Q: The target is a polyketide cyclase: MTKKEIAESFLKIASAGKVREAYEKYVHADFIHHNTYYKGDRETLLKGMEENTQQFPNKKYETLRMLEDGDLVTVHGKVTLGNKIFGVIHIFRFENEKIAEEWEASQEMLKDSPNENSIF
The starting nanobody is: QVQLQESGGGLVQAGGSLRLSCTTSGFTFSNSLISWFRQAPGEEREFVGEIFPGGGGTRYADSVKGRFTISRDNAKNTFYLQMNSLKTEDTAVYYCARKNIILIFGGGIAEYGPWGQGTQVTVSS

Co-folded model of the target and the binder:
Amino acid sequence: MTKKEIAESFLKIASAGKVREAYEKYVHADFIHHNTYYKGDRETLLKGMEENTQQFPNKKYETLRMLEDGDLVTVHGKVTLGNKIFGVIHIFRFENEKIAEEWEASQEMLKDSPNENSIF
Amino acid sequence: QVQLQESGGGLVQAGGSLRLSCTTSGFTFSNSLISWFRQAPGEEREFVGEIFPGGGGTRYADSVKGRFTISRDNAKNTFYLQMNSLKTEDTAVYYCARKNIILIFGGGIAEYGPWGQGTQVTVSS
Repeated sequence: MTKKEIAESFLKIASAGKVREAYEKYVHADFIHHNTYYKGDRETLLKGMEENTQQFPNKKYETLRMLEDGDLVTVHGKVTLGNKIFGVIHIFRFENEKIAEEWEASQEMLKDSPNENSIF
Repeated sequence: QVQLQESGGGLVQAGGSLRLSCTTSGFTFSNSLISWFRQAPGEEREFVGEIFPGGGGTRYADSVKGRFTISRDNAKNTFYLQMNSLKTEDTAVYYCARKNIILIFGGGIAEYGPWGQGTQVTVSS
């Protein structure tokens, strides 16, 4: 699998609620992340994502754009959560065909946004 | 059903201490982010501090840093706000709220709710 294929597969499997499966398959044991709400280790984010799946069981993920530069893959996606829609950006750094590090940003789509182009 | 209720407010003299409680039900207590806010008459709600899930610690507004401490008691499903060295400008209705973190692989979108009803703290000079 290419790095882009791995990144997309991870996001789709994890978004479908199979978080531990996605981590076991694609994520390094020494994985670090940059989420502002959690400690930066693998297990803390994994547990947070499992609990988030229970809180939001009908989350849907759609890949829109992907960029690759060396060991970095950037994924632009759309997340639908009930009546809420989010634009999301993930950057993954790969080591040995596994995700070793992750950065993220997101914004919510506003119903009455002044931007006629949307957030996508 | 998710519920939060504040208690422990009252009248206290400047320089004194008070401990507020936020009793919770209907959600996973040990991995929740709880924020404390306050609102003085005629003002907008002001962030006071919060406790992060997963052992991530706490953070505070500059105006209360070093004086206020947030903690949790998992056995009682209760979060605490310990307020020391109180000042008259700390007079407000204090609220706790759950910060709902929508994990989109780290890109956290935070919404507050539900809120408690609030508890009045009055600091006299």

A: All structures and binding outcomes here are computed predictions, not measurements.

Q: Numbering each chain sequentially, the first mutant of the binder carries p.Pro53Ser in CDR2 with p.Asn100Phe and p.Gly108Tyr in CDR3. True or false: relative to the start, these changes would favor binding.

A: False; they are predicted to disfavor it. Neither design docks convincingly, so contacts cannot explain why. The start remains the baseline, our best design so far.

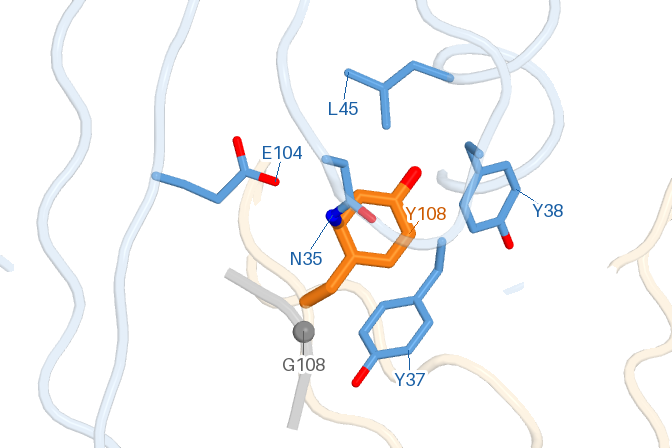
Binder change p.Gly108Tyr, old residue gray and new orange, with target residues including Asn35, Tyr37 and Glu104 in blue. These views use one predicted model apiece and draw its polar contacts as dashes; only those that persist from model to model count as bonds in the text.

Q: Should p.Asn31Trp with p.Ala110Ser be considered a gain-of-binding mutant?

A: Yes, it gains predicted binding, and a credible pose appears. Trp31 in CDR1 lays its broad ring against target Thr44, Lys47 and Glu51. Ser110 in CDR3, with a hydroxyl that alanine lacks, hydrogen-bonds to target Tyr37. Either could be responsible, and both enter the baseline.

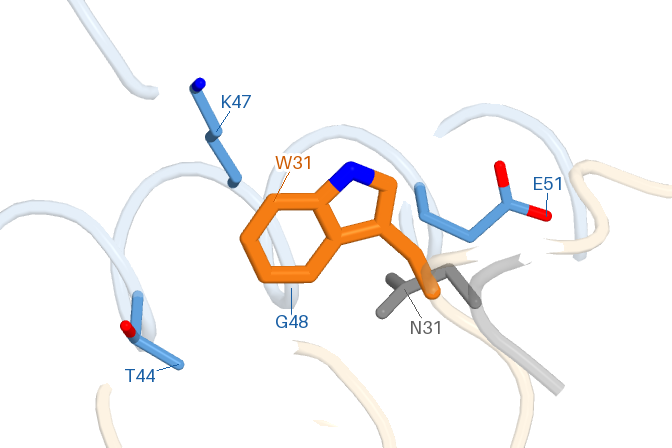
Binder change p.Asn31Trp with target Thr44, Lys47 and Glu51.

Q: Do p.Trp31Asn, p.Leu103Lys and p.Gly108Phe make this a weaker binder?

A: Yes, far weaker in the prediction, with no reliable pose. In the baseline, CDR3's Leu103 rests against target Tyr38, Gly48, Met49 and Asn52, while Gly108 grazes target Ser106. Burying a charge in leucine's place may be costly, though the other changes could contribute.

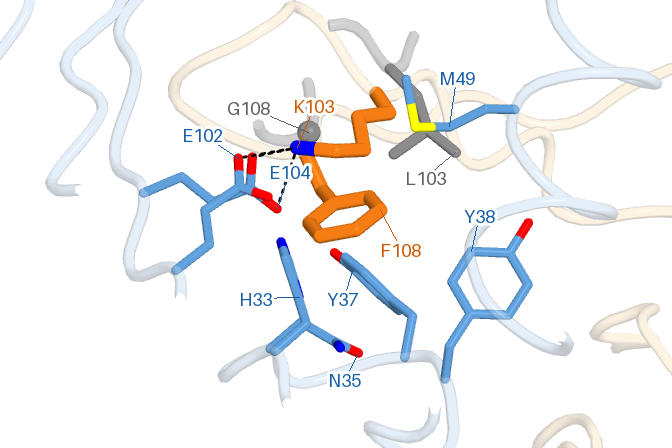
Binder changes p.Leu103Lys and p.Gly108Phe with target Tyr37, Tyr38 and Met49.

Q: True or false: p.Leu33Gly, p.Arg98His and p.Gly108Glu would improve on the baseline.

A: False; computed binding declines, and the placement becomes uncertain. CDR1's Leu33 normally leans on target Tyr37, and CDR3's Arg98 only brushes target Gln55. Glycine has no side chain to cover that tyrosine, which is one possible cause.

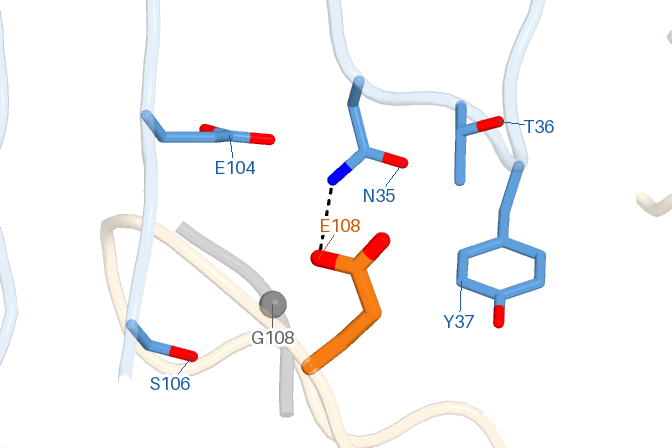
Binder change p.Gly108Glu with target Asn35, Tyr37 and Glu104.

Q: Is the combination p.Phe52Tyr, p.Phe105Arg and p.Gly106Lys a gain-of-binding mutant?

A: No, it is predicted to lose heavily, and no clear pose survives. The baseline's Phe52 in CDR2 meets target Tyr37, and CDR3's Phe105 nestles among target Phe10, Leu11, Tyr23, Phe31, Met49 and Phe92. Positive charges at 105 and 106 probably suit that greasy pocket poorly.

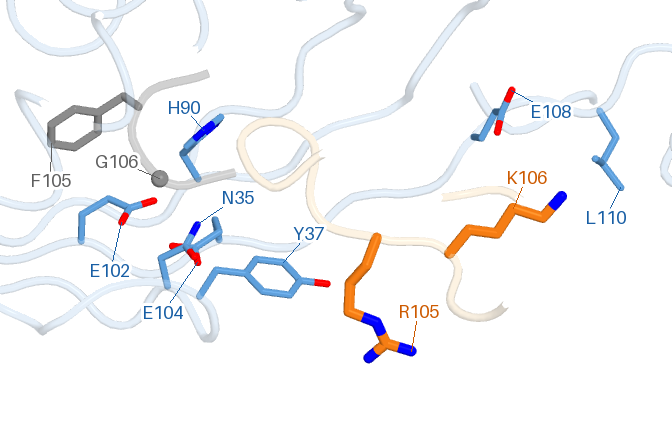
Binder changes p.Phe105Arg and p.Gly106Lys overlaid on the baseline pose, with target His90, Glu102 and Glu104.

Q: Do p.Arg98Trp, p.Phe105Tyr and p.Ile109Leu, all in CDR3, weaken the binder?

A: No, predicted binding is about unchanged. Trp98 makes fuller contact with target Gln55, and Leu109 keeps isoleucine's partners, including target Phe86. Tyr105 moves toward target Lys59, Tyr61 and Val79 and hydrogen-bonds to target Ser15. However, binder Ile101 and Ile102 let go of target Tyr38 and Phe56, respectively. Gains and losses may cancel, and the baseline stays.

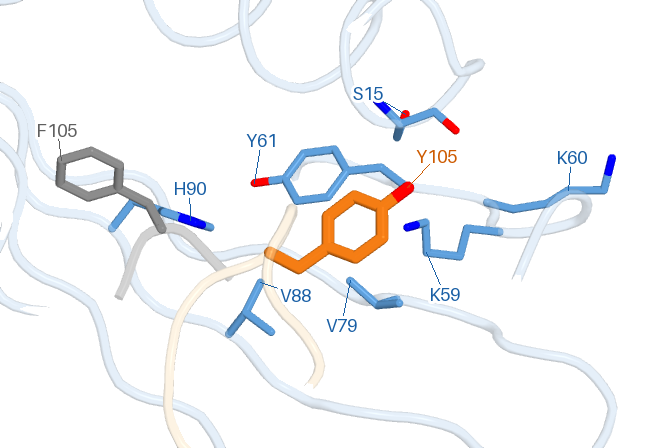
Binder change p.Phe105Tyr, with the baseline overlaid on the new pose, and target Ser15, Lys59 and Tyr61.

Q: True or false: p.Leu33Tyr, p.Phe105Tyr and p.Gly107Arg would favor binding.

A: False; they disfavor it in the model, leaving no dependable pose. Tyr105 is tolerated in the previous mutant, so suspicion falls on the added bulk at binder position 33, against target Tyr37, or at 107, close to target Asn35, Glu104 and Ser106.

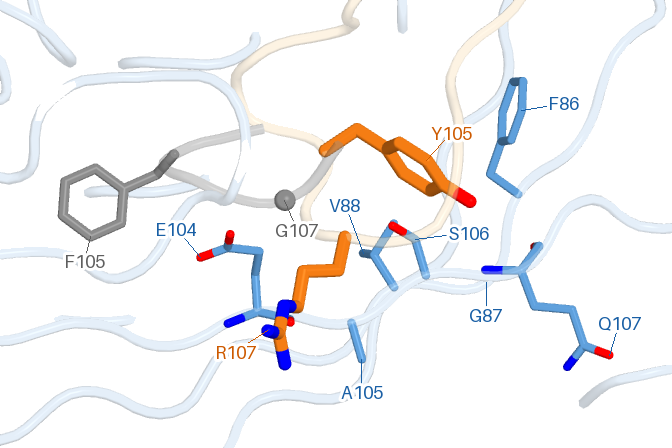
Binder changes p.Phe105Tyr and p.Gly107Arg overlaid on the baseline pose, with target Phe86, Val88 and Glu104.

Q: Should p.Gly54Ser with p.Gly106Leu count as a gain of binding?

A: No, predicted binding drops. In the baseline, CDR2's Gly54 skims target Lys39, and CDR3's Gly106 skims target His90, Glu102 and Glu104. The mutant cannot be placed reliably, and those faint contacts don't reveal which change matters.

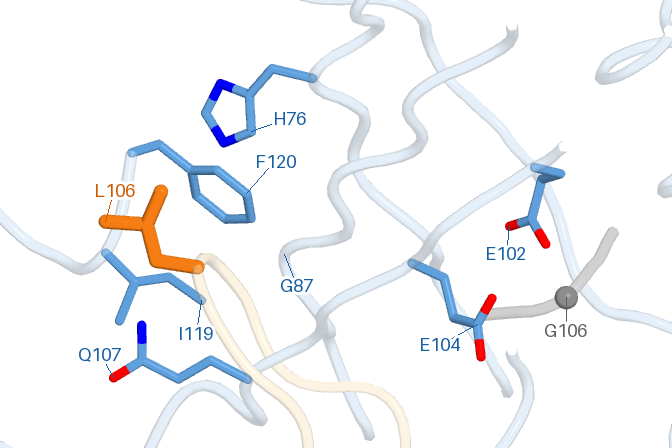
Binder change p.Gly106Leu overlaid on the baseline pose, with target Glu102 and Glu104.

Q: Do p.Trp31Lys, p.Asn100Ser and p.Ser110Ala make it a weaker binder?

A: Yes, it is expected to be much weaker, with no settled pose. Binder Asn100 hardly reaches target Gln55 and Phe56, but the other changes remove both the ring lying on the target helix around Lys47 and the hydroxyl near target Tyr37. Giving up both earlier changes plausibly explains the fall.

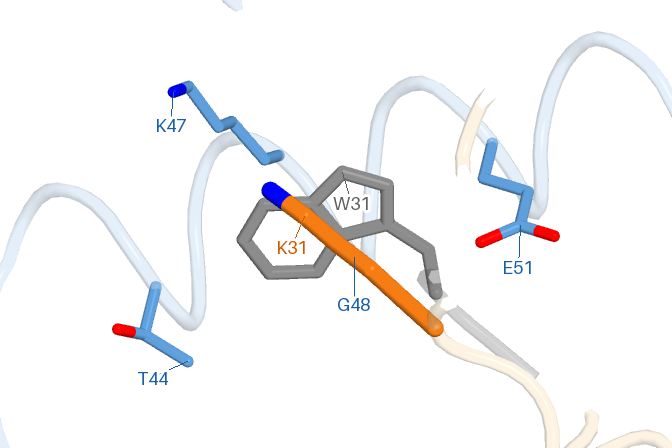
Binder change p.Trp31Lys with target Thr44, Lys47 and Glu51.

Q: True or false: relative to the baseline, p.Trp31Asn with p.Tyr112Ile would favor binding.

A: False; modelled binding is essentially unaffected. Asn31 trades tryptophan's broad packing for hydrogen bonds to target Tyr38 and Gln55 and still touches target Glu51, though binder Thr28 loses its bond to that glutamate. CDR3 position 112 makes no lasting contact either way. Tryptophan looks dispensable, but the baseline is kept.

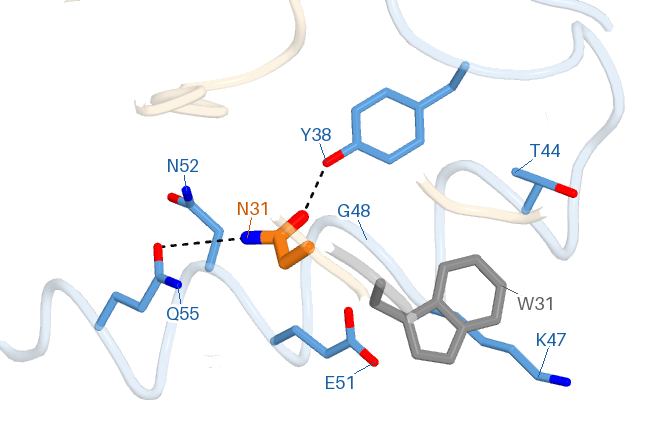
Binder change p.Trp31Asn with target Tyr38, Glu51 and Gln55.

Q: Is p.Ile102Leu with p.Leu103Arg a gain-of-binding mutant?

A: No, predicted binding falls sharply, and docking becomes uncertain. The baseline's Ile102 sits against target Phe56, Leu81 and Phe86, while Leu103 both packs and bonds through its backbone to target Asn52 and Lys59. A positive charge at 103 again accompanies a large loss, although the altered branching at 102 may also matter.

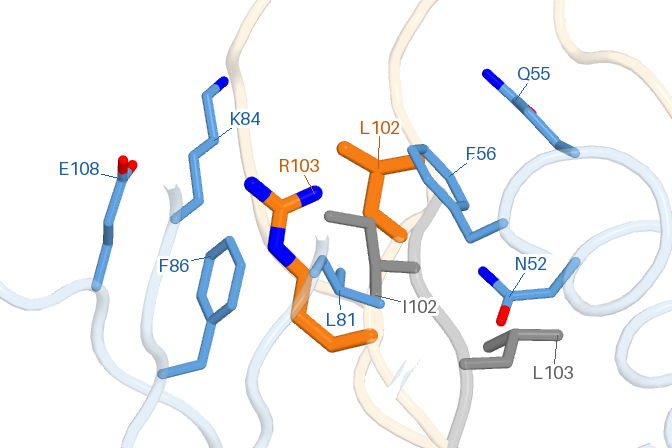
Binder changes p.Ile102Leu and p.Leu103Arg with target Asn52, Phe56, Leu81 and Phe86.

Q: Do p.Trp31Asn, p.Asn100Gln and p.Gly106Leu make this a weaker binder?

A: No, a far stronger one by prediction, and it becomes the baseline. Where glycine offers almost nothing, Leu106 fills space among target Phe10, Phe31, Leu45, Met49 and Glu102, and its backbone hydrogen-bonds to target Asn35 and Glu104. Asn31 bonds to target Tyr38 and the backbone of Gly48, while Gln100 only grazes target Gln55. Binder Ser30 gains a bond to target Glu51, though binder Leu33 leaves target Tyr37.

Filling the pocket is an attractive explanation, but the same leucine fares worse alongside p.Gly54Ser, so any benefit seems to depend on its company.

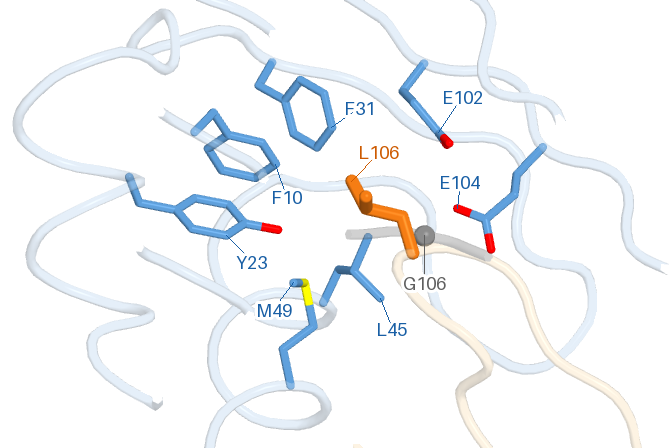
Binder change p.Gly106Leu with target Phe10, Phe31, Leu45 and Met49.

Q: True or false: p.Ser30Glu with p.Gly108Val would favor binding over this baseline.

A: False; the pair strongly disfavors computed binding and gives no trustworthy pose. CDR1's Ser30 hydrogen-bonds to target Glu51, which a glutamate could repel. Binder Gly108 lies by target Asn35 and Tyr37, where valine may crowd or stiffen the loop.

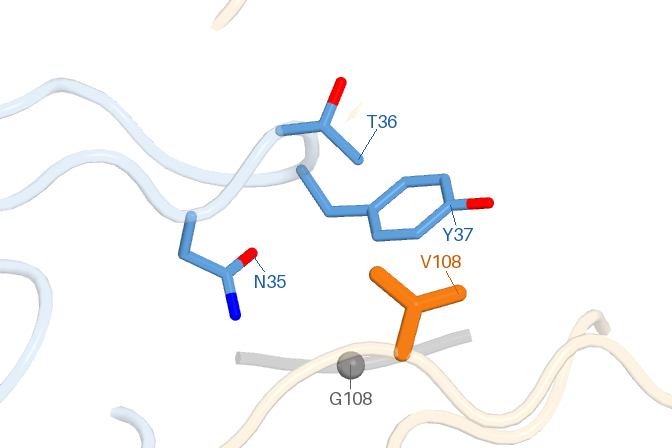
Binder change p.Gly108Val with target Asn35, Thr36 and Tyr37.

Q: Should p.Ile101Leu, p.Leu106His and p.Gly107Ile together be considered a gain of binding?

A: No, the predicted loss is large, with no well-defined complex. The baseline's Ile101 lies against target Tyr37 and Tyr38, Leu106 occupies the pocket, and Gly107's backbone bonds to target Glu104. A rigid ring at 106 or a branched residue at 107 might spoil that fit, but no single change is isolated.

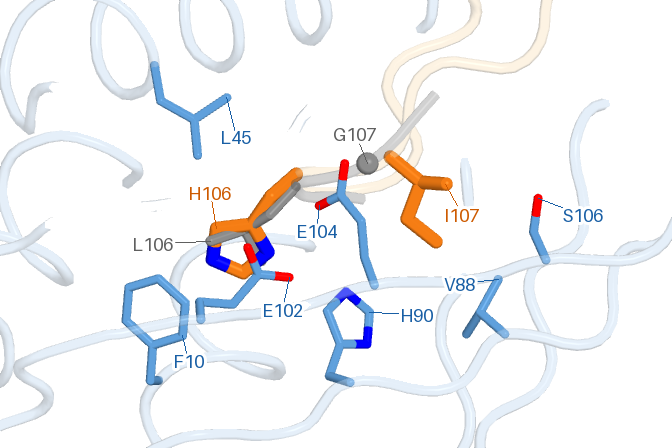
Binder changes p.Leu106His and p.Gly107Ile with target Phe10, Leu45 and Glu104.

Q: Do p.Gly56Ser, p.Leu106Gln and p.Tyr112Leu weaken the binder?

A: No, it is predicted to be stronger, and all three join the baseline. Ser56 in CDR2 meets target Tyr38 and Lys39 and bonds to the latter's backbone, where glycine makes no lasting contact. Gln106 keeps most of leucine's packing and its backbone bonds, adding a hydrogen bond to target Tyr23. The pocket apparently accepts a neutral polar group that finds a partner. Binder position 112 still has no consistent contact, and the credit cannot be divided.

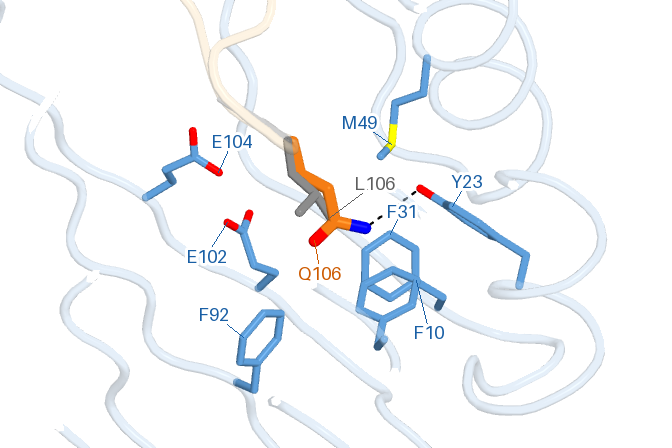
Binder change p.Leu106Gln with target Phe10, Tyr23 and Met49.

Q: True or false: p.Ser56Tyr with p.Ile101Met would favor binding.

A: False; predicted binding is much worse. Tyr56 touches target Lys39 and Thr44 but lacks serine's hydrogen bond. Met101 keeps target Tyr37 and gains a backbone bond to target Asn52, but loses target Tyr38. The pose shifts, and binder Leu103 gives up its packing on target Gly48 and Met49. The longer side chains may push the binder out of register.

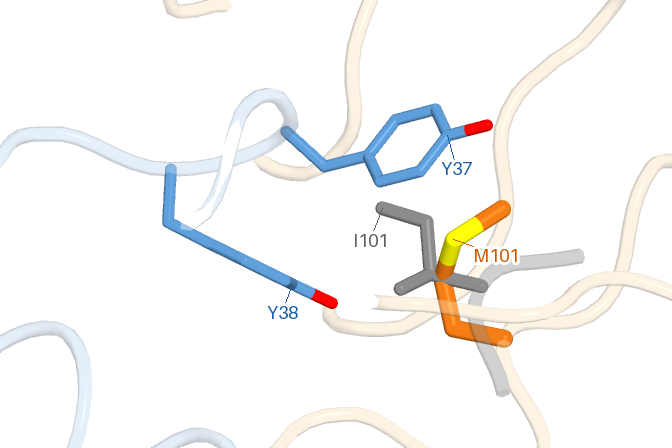
Binder change p.Ile101Met with target Tyr37 and Tyr38.

Q: Which design comes out best overall?

A: The one that differs from the start by p.Gly56Ser, p.Asn100Gln, p.Gly106Gln, p.Ala110Ser and p.Tyr112Leu, with position 31 back at asparagine. Its predicted binding is far better than the start's, and its interface is modelled with confidence.
Its sequence is: QVQLQESGGGLVQAGGSLRLSCTTSGFTFSNSLISWFRQAPGEEREFVGEIFPGGSGTRYADSVKGRFTISRDNAKNTFYLQMNSLKTEDTAVYYCARKQIILIFQGGISELGPWGQGTQVTVSS

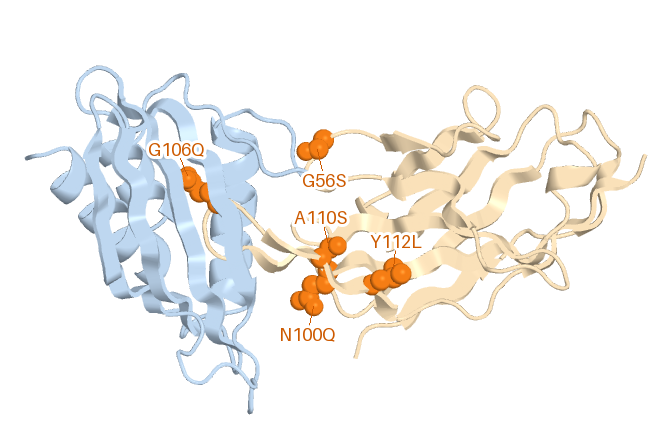
The whole final complex, target pale blue and binder pale orange, with side chains that differ from the start as orange spheres.

Q: What does this target want from a binder?

A: The predictions favor a largely hydrophobic CDR3 reaching between the target's helices and strands. Binder Ile102 meets target Phe56 and Leu81, Leu103 meets target Met49, Ile104 meets target Val79, Phe86 and Val88, and Phe105 meets target Phe10, Leu11 and His90. Binder position 106 suits leucine or glutamine, the latter also bonding to target Tyr23. The loop's backbone is held by hydrogen bonds to target Asn35, Asn52, Lys59 and Glu104.

At the rim, they favor covering target Tyr37 and Tyr38 with the binder's nonpolar Leu33, Phe52, Pro53 and Ile101. Small polar binder residues supply hydrogen bonds: Thr28 and Ser30 to target Glu51, Asn31 to target Tyr38 and Gln55, Ser56 to target Lys39, and Ser110 to target Tyr37. Binder Glu111 adds a salt bridge to target Lys84.

They disfavor positive charges at binder positions 103, 105 and 106, an acid at 30, a bulky ring at 56, and replacing Gly107 or Gly108. Each of those warnings is an inference, since the changes always come in combination.